User: The target is a rhodanese-like domain-containing protein from an Acidimicrobiales bacterium: MDTGGGGEPQLRVIDIRPRDDRERTGVIEGSEHIGQLVLEWRLDPDSGASEGTAAHLDDHLVIVCNQGYSSSLAAAQLQQLGFARATDLDGGIEGWIGHGLPVVPPPAAGGGHGAS

The starting binder is a nanobody: QVQLVESGGGLVQAGGSLRLACIASGRTSSIITTAWFRQAPGKEREFVAAIFAIGPPTYYGESVKGRFTISRDNAKNTVYLQMNRLKPEDTAVYFCAAATTIVQRPRVESEYSFWGQGTQVTVSS

The two are predicted to dock like this:
Amino acid sequence: MDTGGGGEPQLRVIDIRPRDDRERTGVIEGSEHIGQLVLEWRLDPDSGASEGTAAHLDDHLVIVCNQGYSSSLAAAQLQQLGFARATDLDGGIEGWIGHGLPVVPPPAAGGGHGAS
Amino acid sequence: QVQLVESGGGLVQAGGSLRLACIASGRTSSIITTAWFRQAPGKEREFVAAIFAIGPPTYYGESVKGRFTISRDNAKNTVYLQMNRLKPEDTAVYFCAAATTIVQRPRVESEYSFWGQGTQVTVSS
């Protein structure tokens, strides 16, 4: 019965940027990619399209865009859906880099289910 | 690699305060999550607090919430644990732990790869 996500809240860092942006700057290691247009649908456990990306309402969801604008909108939309702990990364990936924190290349494209 | 050294432990009377420091050296720019755990004699190690590299979120164990504050000074490669309104039950060895990746379950000690040797905190009644 238990889903792999467990019964305890998790920290999830979700990069909503398109691939070109992620390649240009790098990504935070351990972050997930969910495109902005499908973000709510992929996180909703009831959507049928989650493919293991579903979140618990109590998870800390940190949403990453380039500068913080799009991610603050996305975080607010997730809060309206009941993800009370959704927030954006202050200053986006550019703020992260500006604080001297590390980035890595994004995972290689074409490794997902769509490639087959 | 990353090395962690705790400091600031000691003996304090109940109701008092201490500030612990976790000073990182080595490849410190790779640290993304830092946490404090504690272990009282004869007990299992217990989660105390954790902090993500910048900004929220922070995490606290239920027994310390409202009394302890975790903070970070990146310029000094140091994470602090401010412990207020200390109780005899807070007596333990306090360990600093760090991870170089995002820790999805900050309360789980196996998520952390680097550990300090611990600092003793003793709270007398």
């Amino acid at each position: 019965m238990d889903t792999g996500g467990g019964g305890e809240p998790q920290l999830r860092v979700i990069d909503i940027r398109p691939r070109d942006d992620r390649e240009r700057t790098g990504v935070i290691e351990g972050s997930e990619h969910i495109g902005q247009l499908v973000l709510e649908w992929r996180l909703d456990p009831d959507s049928g399209a989650s493919e293991g990306t579903a979140a618990h309402l109590d998870d800390h969801l940190v949403i990453v865009c380039n500068q913080g604008y799009s991610s603050s909108l996305a975080a607010a939309q997730l809060q309206q859906l009941g993800f009370a702990r959704a927030t954006d990364l202050d200053g986006g990936i550019e703020g992260w880099i500006g604080h001297g924190l590390p980035v890595v290349p994004p995972p290689a494209a074409g490794g997902g289910h769509g490639a087959s | 690699q990353v090395q962690l050294v705790e400091s600031g432990g000691g003996l304090v009377q109940a109701g008092g305060s201490l500030r612990l420091a976790c000073i990182a050296s080595g490849r410190t720019s790779s640290i993304i999550t830092t946490a404090w755990f504690r272990q009282a004699p004869g007990k299992e190690r217990e989660f105390v607090a954790a902090i993500f590299a910048i900004g929220p979120p922070t995490y606290y164990g239920e027994s310390v919430k409202g009394r302890f504050t975790i903070s970070r000074d990146n310029a000094k490669n140091t994470v602090y644990l401010q412990m207020n309104r200390l109780k005899p039950e807070d007596t333990a060895v306090y360990f600093c732990a760090a991870a170089t990746t995002i820790v999805q379950r900050p309360r789980v000690e196996s998520e952390y790869s680097f550990w300090g040797q611990g600092t003793q905190v003793t709270v007398s009644s």

Where do they meet?

Model: The target site includes strand residues L11, V13, H60 and V62, the I28–S31 loop, and the region from helix residue W96 to P102. Numbering is sequential along each chain, not an antibody scheme. Every structure and binding effect here is computed, not measured.

User: Round one is F52E+Y59H+V103M. Binder F52 packs against target L11, V13 and W96, Y59 hydrogen-bonds to target H60, and V103 grazes target L11. Does this affect binding?

Model: It seems to: predicted binding weakens, with no reliable pose. Putting glutamate's charge on a hydrophobic patch is a plausible cause.

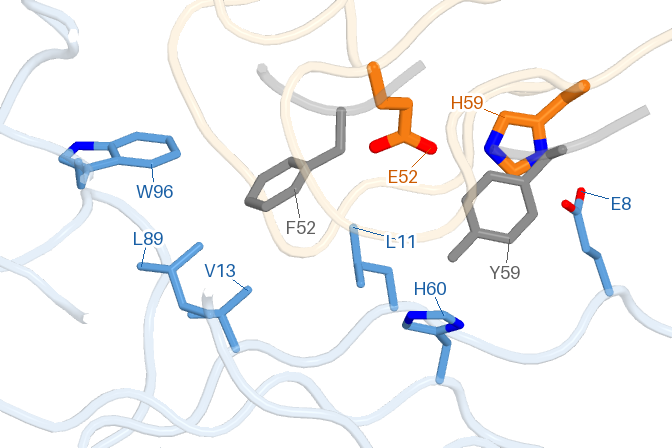
F52E+Y59H near target L11, V13, H60 and W96, with old side chains gray, new ones orange and target residues blue. The close-ups each come from a single predicted structure, whose polar contacts are dashed; the description keeps to bonds found in a majority of the models.

User: Next is S29K+F52Y+V103F+V108Q. Besides F52 and V103, it replaces S29, near target G100 and P102, and V108, near target E8. True or false: it binds less well than the working design.

Model: True, by prediction, and its placement is uncertain. Tyrosine's hydroxyl may suit the oily patch poorly, but no swap is isolated.

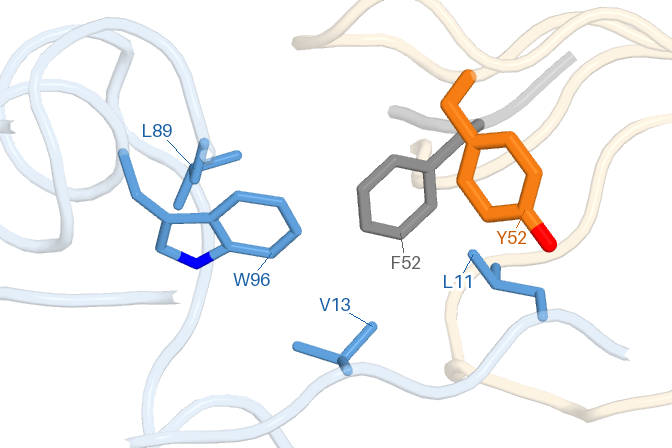
F52Y beside target L11, V13 and W96.

User: Predict how S29I+P57R+T101R+V108I affects complex formation. Binder P57 rests on target L11 and H60, and T101 on target E29.

Model: It is predicted to be disfavoured. No dependable pose emerges, though two long arginines could crowd places that held compact residues.

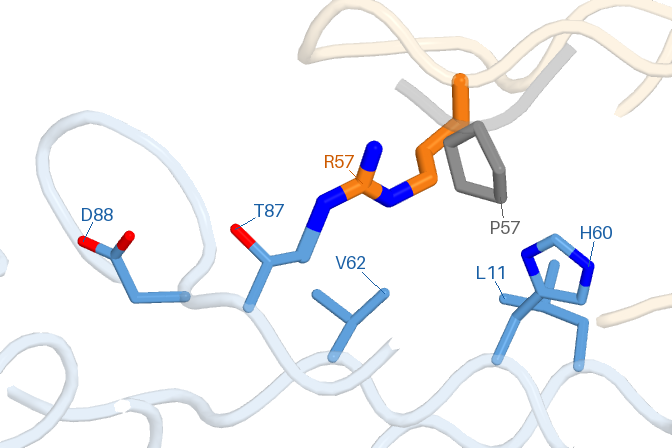
P57R near target L11, H60 and V62.

User: Does I54Y+T100S+T101E+V103D affect binding? Binder I54 lies against target L89, W96, H99 and L101, while T100 brushes target E29.

Model: Predicted binding weakens greatly, leaving no trustworthy pose. Target E29 might repel the new glutamate, and aspartate is a poor partner for target L11.

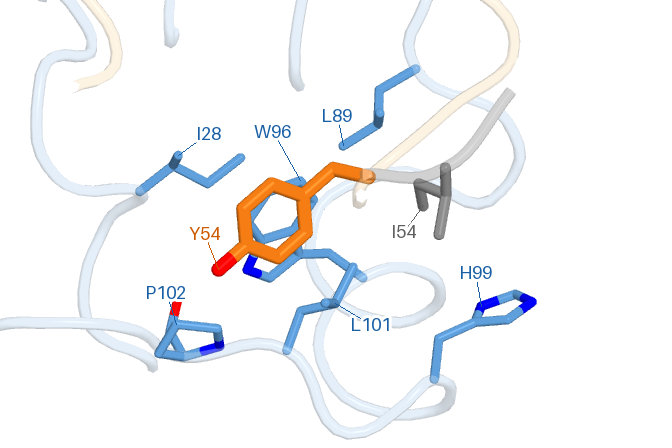
I54Y laid onto the earlier design's pose, near target L89, W96, H99 and L101.

User: P57S+Y59Q+T101N replaces both binder residues on target H60, plus the threonine on target E29. True or false: binding suffers.

Model: True, it is expected to bind less well, and the pose is unresolved. These polar replacements probably offer less packing surface. The starting sequence remains the working design.

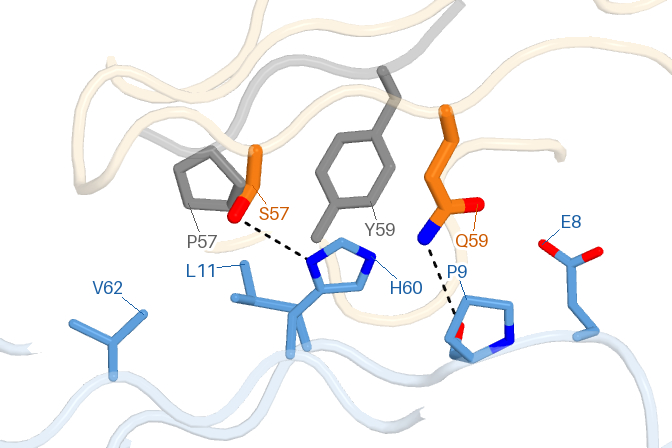
P57S+Y59Q near target L11 and H60.

User: What is the forecast for A53G+V108R+E109P? Binder A53 packs against target W96 and L101, V108 skims target E8, and E109 has no lasting contact.

Model: Complex formation is predicted to be strongly favoured, making this the working design. G53 and R108 touch the target only lightly, and P109 makes no steady contact. Binder N74 and T101 gain hydrogen bonds to the backbone of target H99 and E29, respectively, although I54 leaves target L89 and T101 loses its packing. Glycine may let CDR2 settle differently, or proline may stiffen CDR3; the credit cannot be divided.

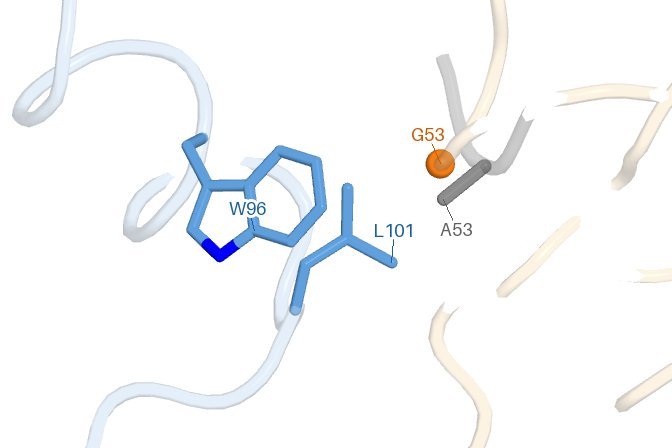
A53G beside target W96 and L101.

User: Tell me whether S29G+I54F+R105K affects binding. Binder S29 grazes target G100 and P102, I54 sits on target H99 and L101, and R105 brushes target E8 and Q10.

Model: It seems to: modelled binding weakens. F54 keeps the same partners and K105 packs more closely, so the contacts leave this unexplained.

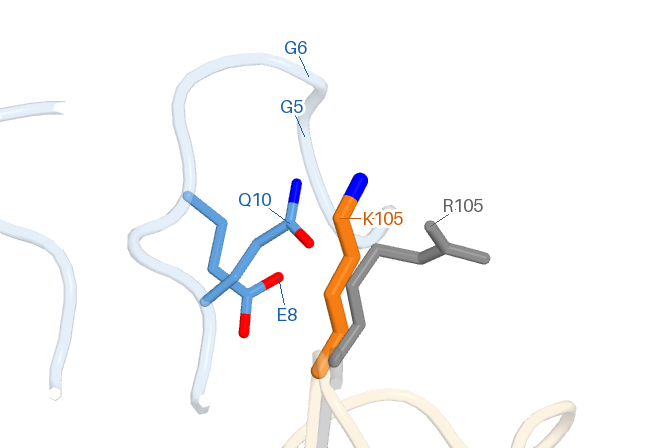
R105K near target E8 and Q10.

User: In S29W+I102K+P106Y, S29 changes again. Binder I102 nestles among target L11, V13, I28, G30 and S31, with a backbone hydrogen bond to target E29, and P106 grazes target E8. True or false: binding declines.

Model: True, and the predicted drop is large. K102 hydrogen-bonds to target L11's backbone and Y106 to target H60, but both backbone bonds to target E29 disappear, as does binder Y59's bond to H60. Lysine's charge probably fits this hydrophobic spot badly.

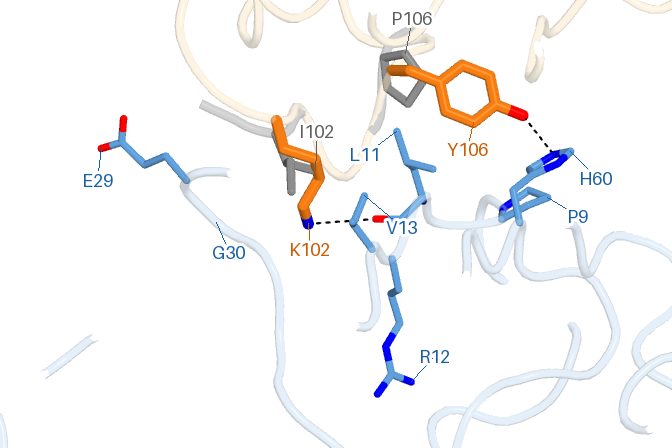
I102K+P106Y near target L11, V13, G30 and H60.

User: Predict the outcome of G53A+Y59W+P106V+R108K. Binder Y59 bonds to target H60, G53 skims target W96 and L101, and P106 and R108 skim target E8.

Model: Complex formation is predicted to be strongly disfavoured. W59 still bonds to target H60 and V106 reaches target L11, but the pose shifts, and binder N74 and T101 lose their hydrogen bonds. Those arrived with G53, which hints that its small size matters.

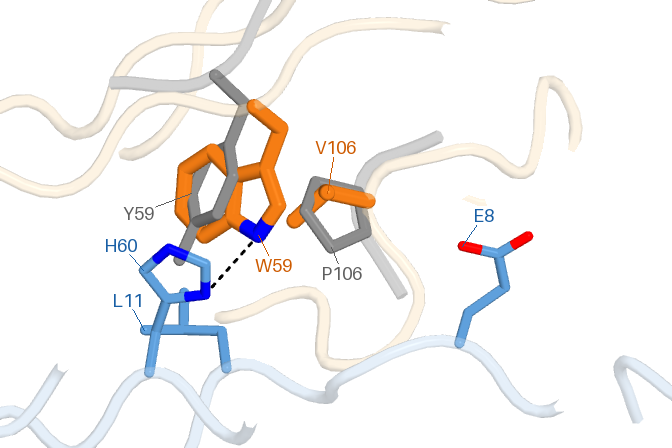
Y59W+P106V near target E8, L11 and H60.

User: Does F52H+Y59H+T100S+Q104N change binding? F52, Y59 and T100 contact the target as described, and binder Q104 pairs backbone to backbone with target L11.

Model: Computed binding weakens sharply, without a credible pose. Smaller, more polar histidines may cover the surface around target L11 poorly.

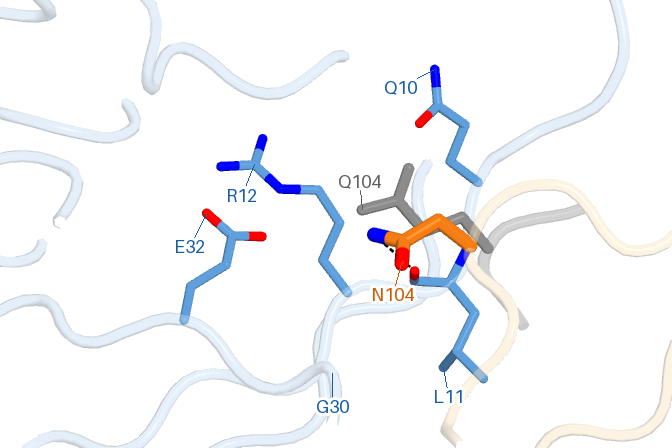
Q104N near target Q10, L11 and R12.

User: Now T28S+P57V+I102V+E111Y. Binder P57 rests on target H60 and V62, I102 sits by target L11, V13 and the I28–S31 loop, and T28 and E111 lack steady contacts. True or false: it binds less well.

Model: False; it is predicted to bind better and becomes the working design. V57 stays on target H60. V102 gives up target I28 and S31 but retains its backbone bond, while binder Y59 gains packing on target L11 and T101 on target E29. Smaller valine may seat CDR3 more snugly, though the other swaps could contribute, even without contact.

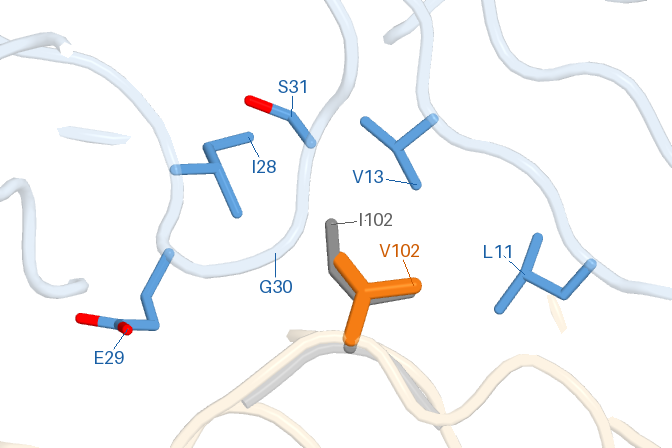
I102V among target L11, V13 and I28–S31.

User: How does complex formation fare with I32L+V102L+Q104H? Binder I32 touches target I28, E29, W96 and P102, while V102 and Q104 bond to the backbone of target E29 and L11.

Model: It is predicted to be disfavoured. H104 keeps its pairing, but L32, L102 and binder T101 all lose their hold on target E29. Leucine branches farther from the backbone, which may unsettle the fit.

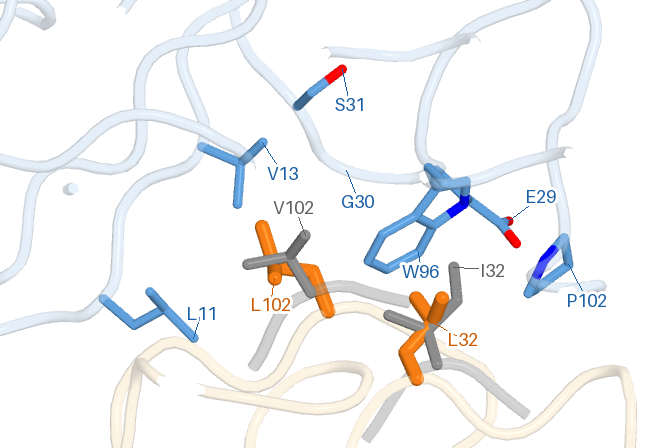
V102L+I32L near target L11, V13, E29 and W96.

User: Does F52W+G53D+T100S+V102L affect binding? Binder F52 now also touches target I28; G53, T100 and V102 sit as before.

Model: Predicted binding falls steeply, and no pose is convincing. Tryptophan may be too bulky, and aspartate brings charge beside target W96 and L101.

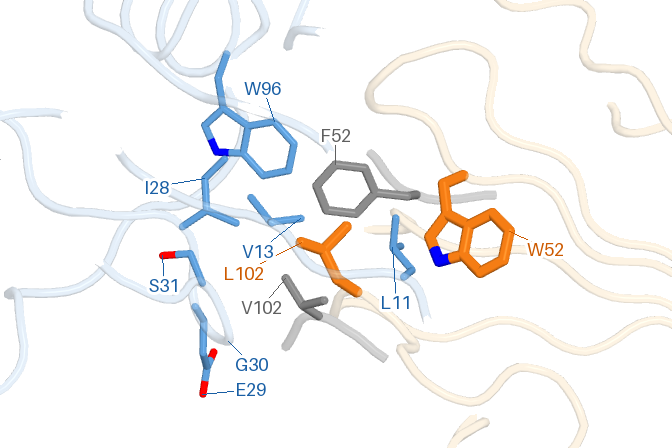
V102L+F52W near target L11, V13, I28 and W96.

User: Consider I31L+I54N+V57N+T101S. Binder I31 grazes target L101 and P102, I54 covers target H99 and L101, V57 meets target H60, and T101 bonds to target E29. True or false: binding weakens.

Model: True, in the prediction. Both asparagines make only glancing contact, and S101 loses the hydrogen bond. Reduced hydrophobic packing is a likely contributor.

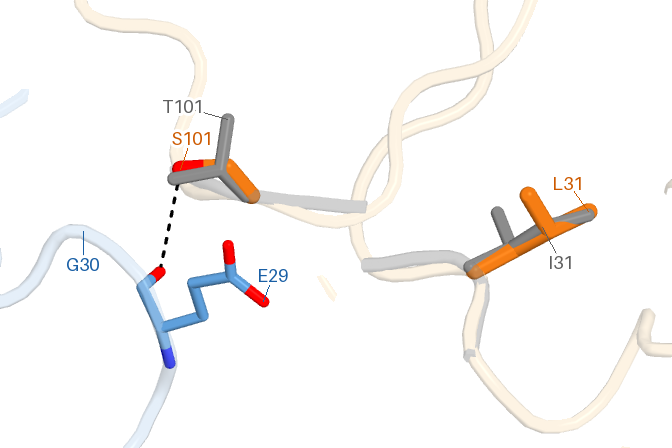
T101S+I31L, with target E29 and G30.

User: Predict the effect of F52S+T101S+R108K, replacing the ring on target L11, V13, I28 and W96, the threonine on target E29 and the arginine near target E8.

Model: Complex formation is predicted to be heavily disfavoured. S52 only brushes target L11, S101 again lacks the bond, and K108 loses contact. Binder I54 abandons target H99 and L101 for V13, I28 and V62, apparently filling space the ring vacated.

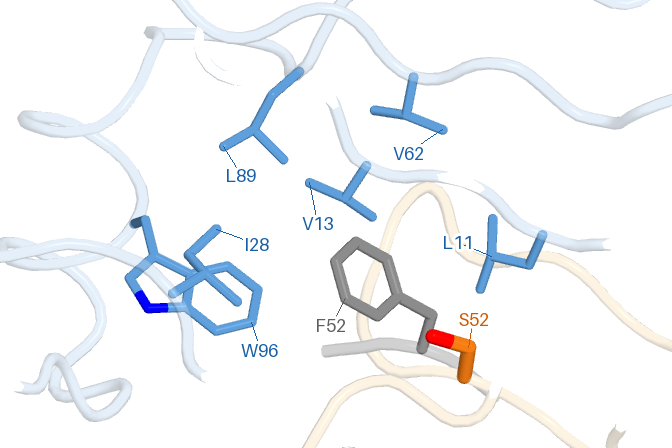
F52S near target L11, V13, I28 and W96.

User: Does S30D+V102Q+R107L affect binding? Binder S30 grazes target P102, V102 packs against target L11, V13 and G30, and R107 skims target E8.

Model: It seems to: predicted binding weakens. Q102 trades packing on target L11 for a hydrogen bond to its backbone, and binder I32 loses target E29. Polar contact may not repay the lost hydrophobic fit.

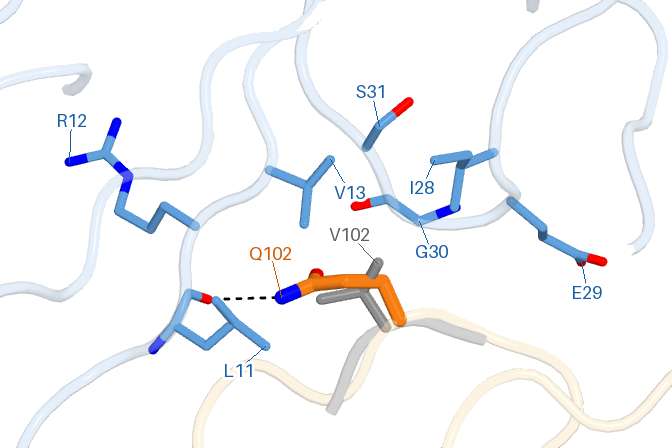
V102Q near target L11, V13 and G30.

User: Which design is best overall?

Model: The one carrying T28S+A53G+P57V+I102V+V108R+E109P+E111Y, predicted to bind far better than the start, with a confidently modelled interface: QVQLVESGGGLVQAGGSLRLACIASGRSSSIITTAWFRQAPGKEREFVAAIFGIGPVTYYGESVKGRFTISRDNAKNTVYLQMNRLKPEDTAVYFCAAATTVVQRPRRPSYYSFWGQGTQVTVSS

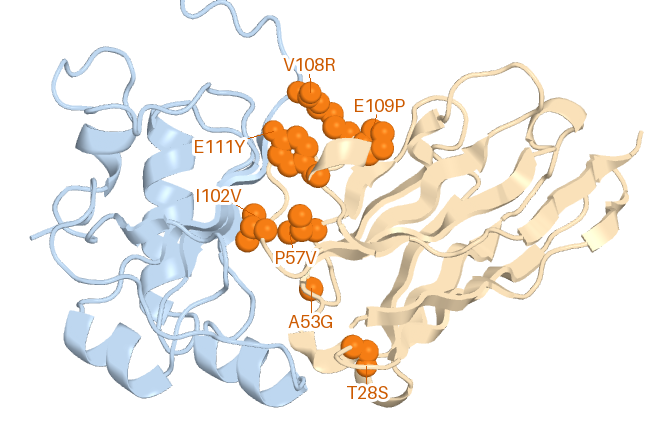
The final complex, target pale blue and binder pale orange, with side chains that differ from the start as orange spheres.

User: What does this target want from a binder?

Model: The predictions favor a hydrophobic centre: binder F52 on target L11, V13, I28 and W96, flanked by I32, I54 and a compact, branched residue at 102, with valine in the best design. Glycine at 53 and valine at 57 fit alongside. Around these, they favor hydrogen bonds from binder Y59 to target H60, N74 to the backbone of target H99 and G100, T101 and V102 to that of target E29, and Q104 to that of target L11.

They argue against replacing F52, Y59 or T101, against leucine or long polar side chains at 102, and against charge on the hydrophobic patch. Because swaps always come in groups, each single-position preference remains an inference.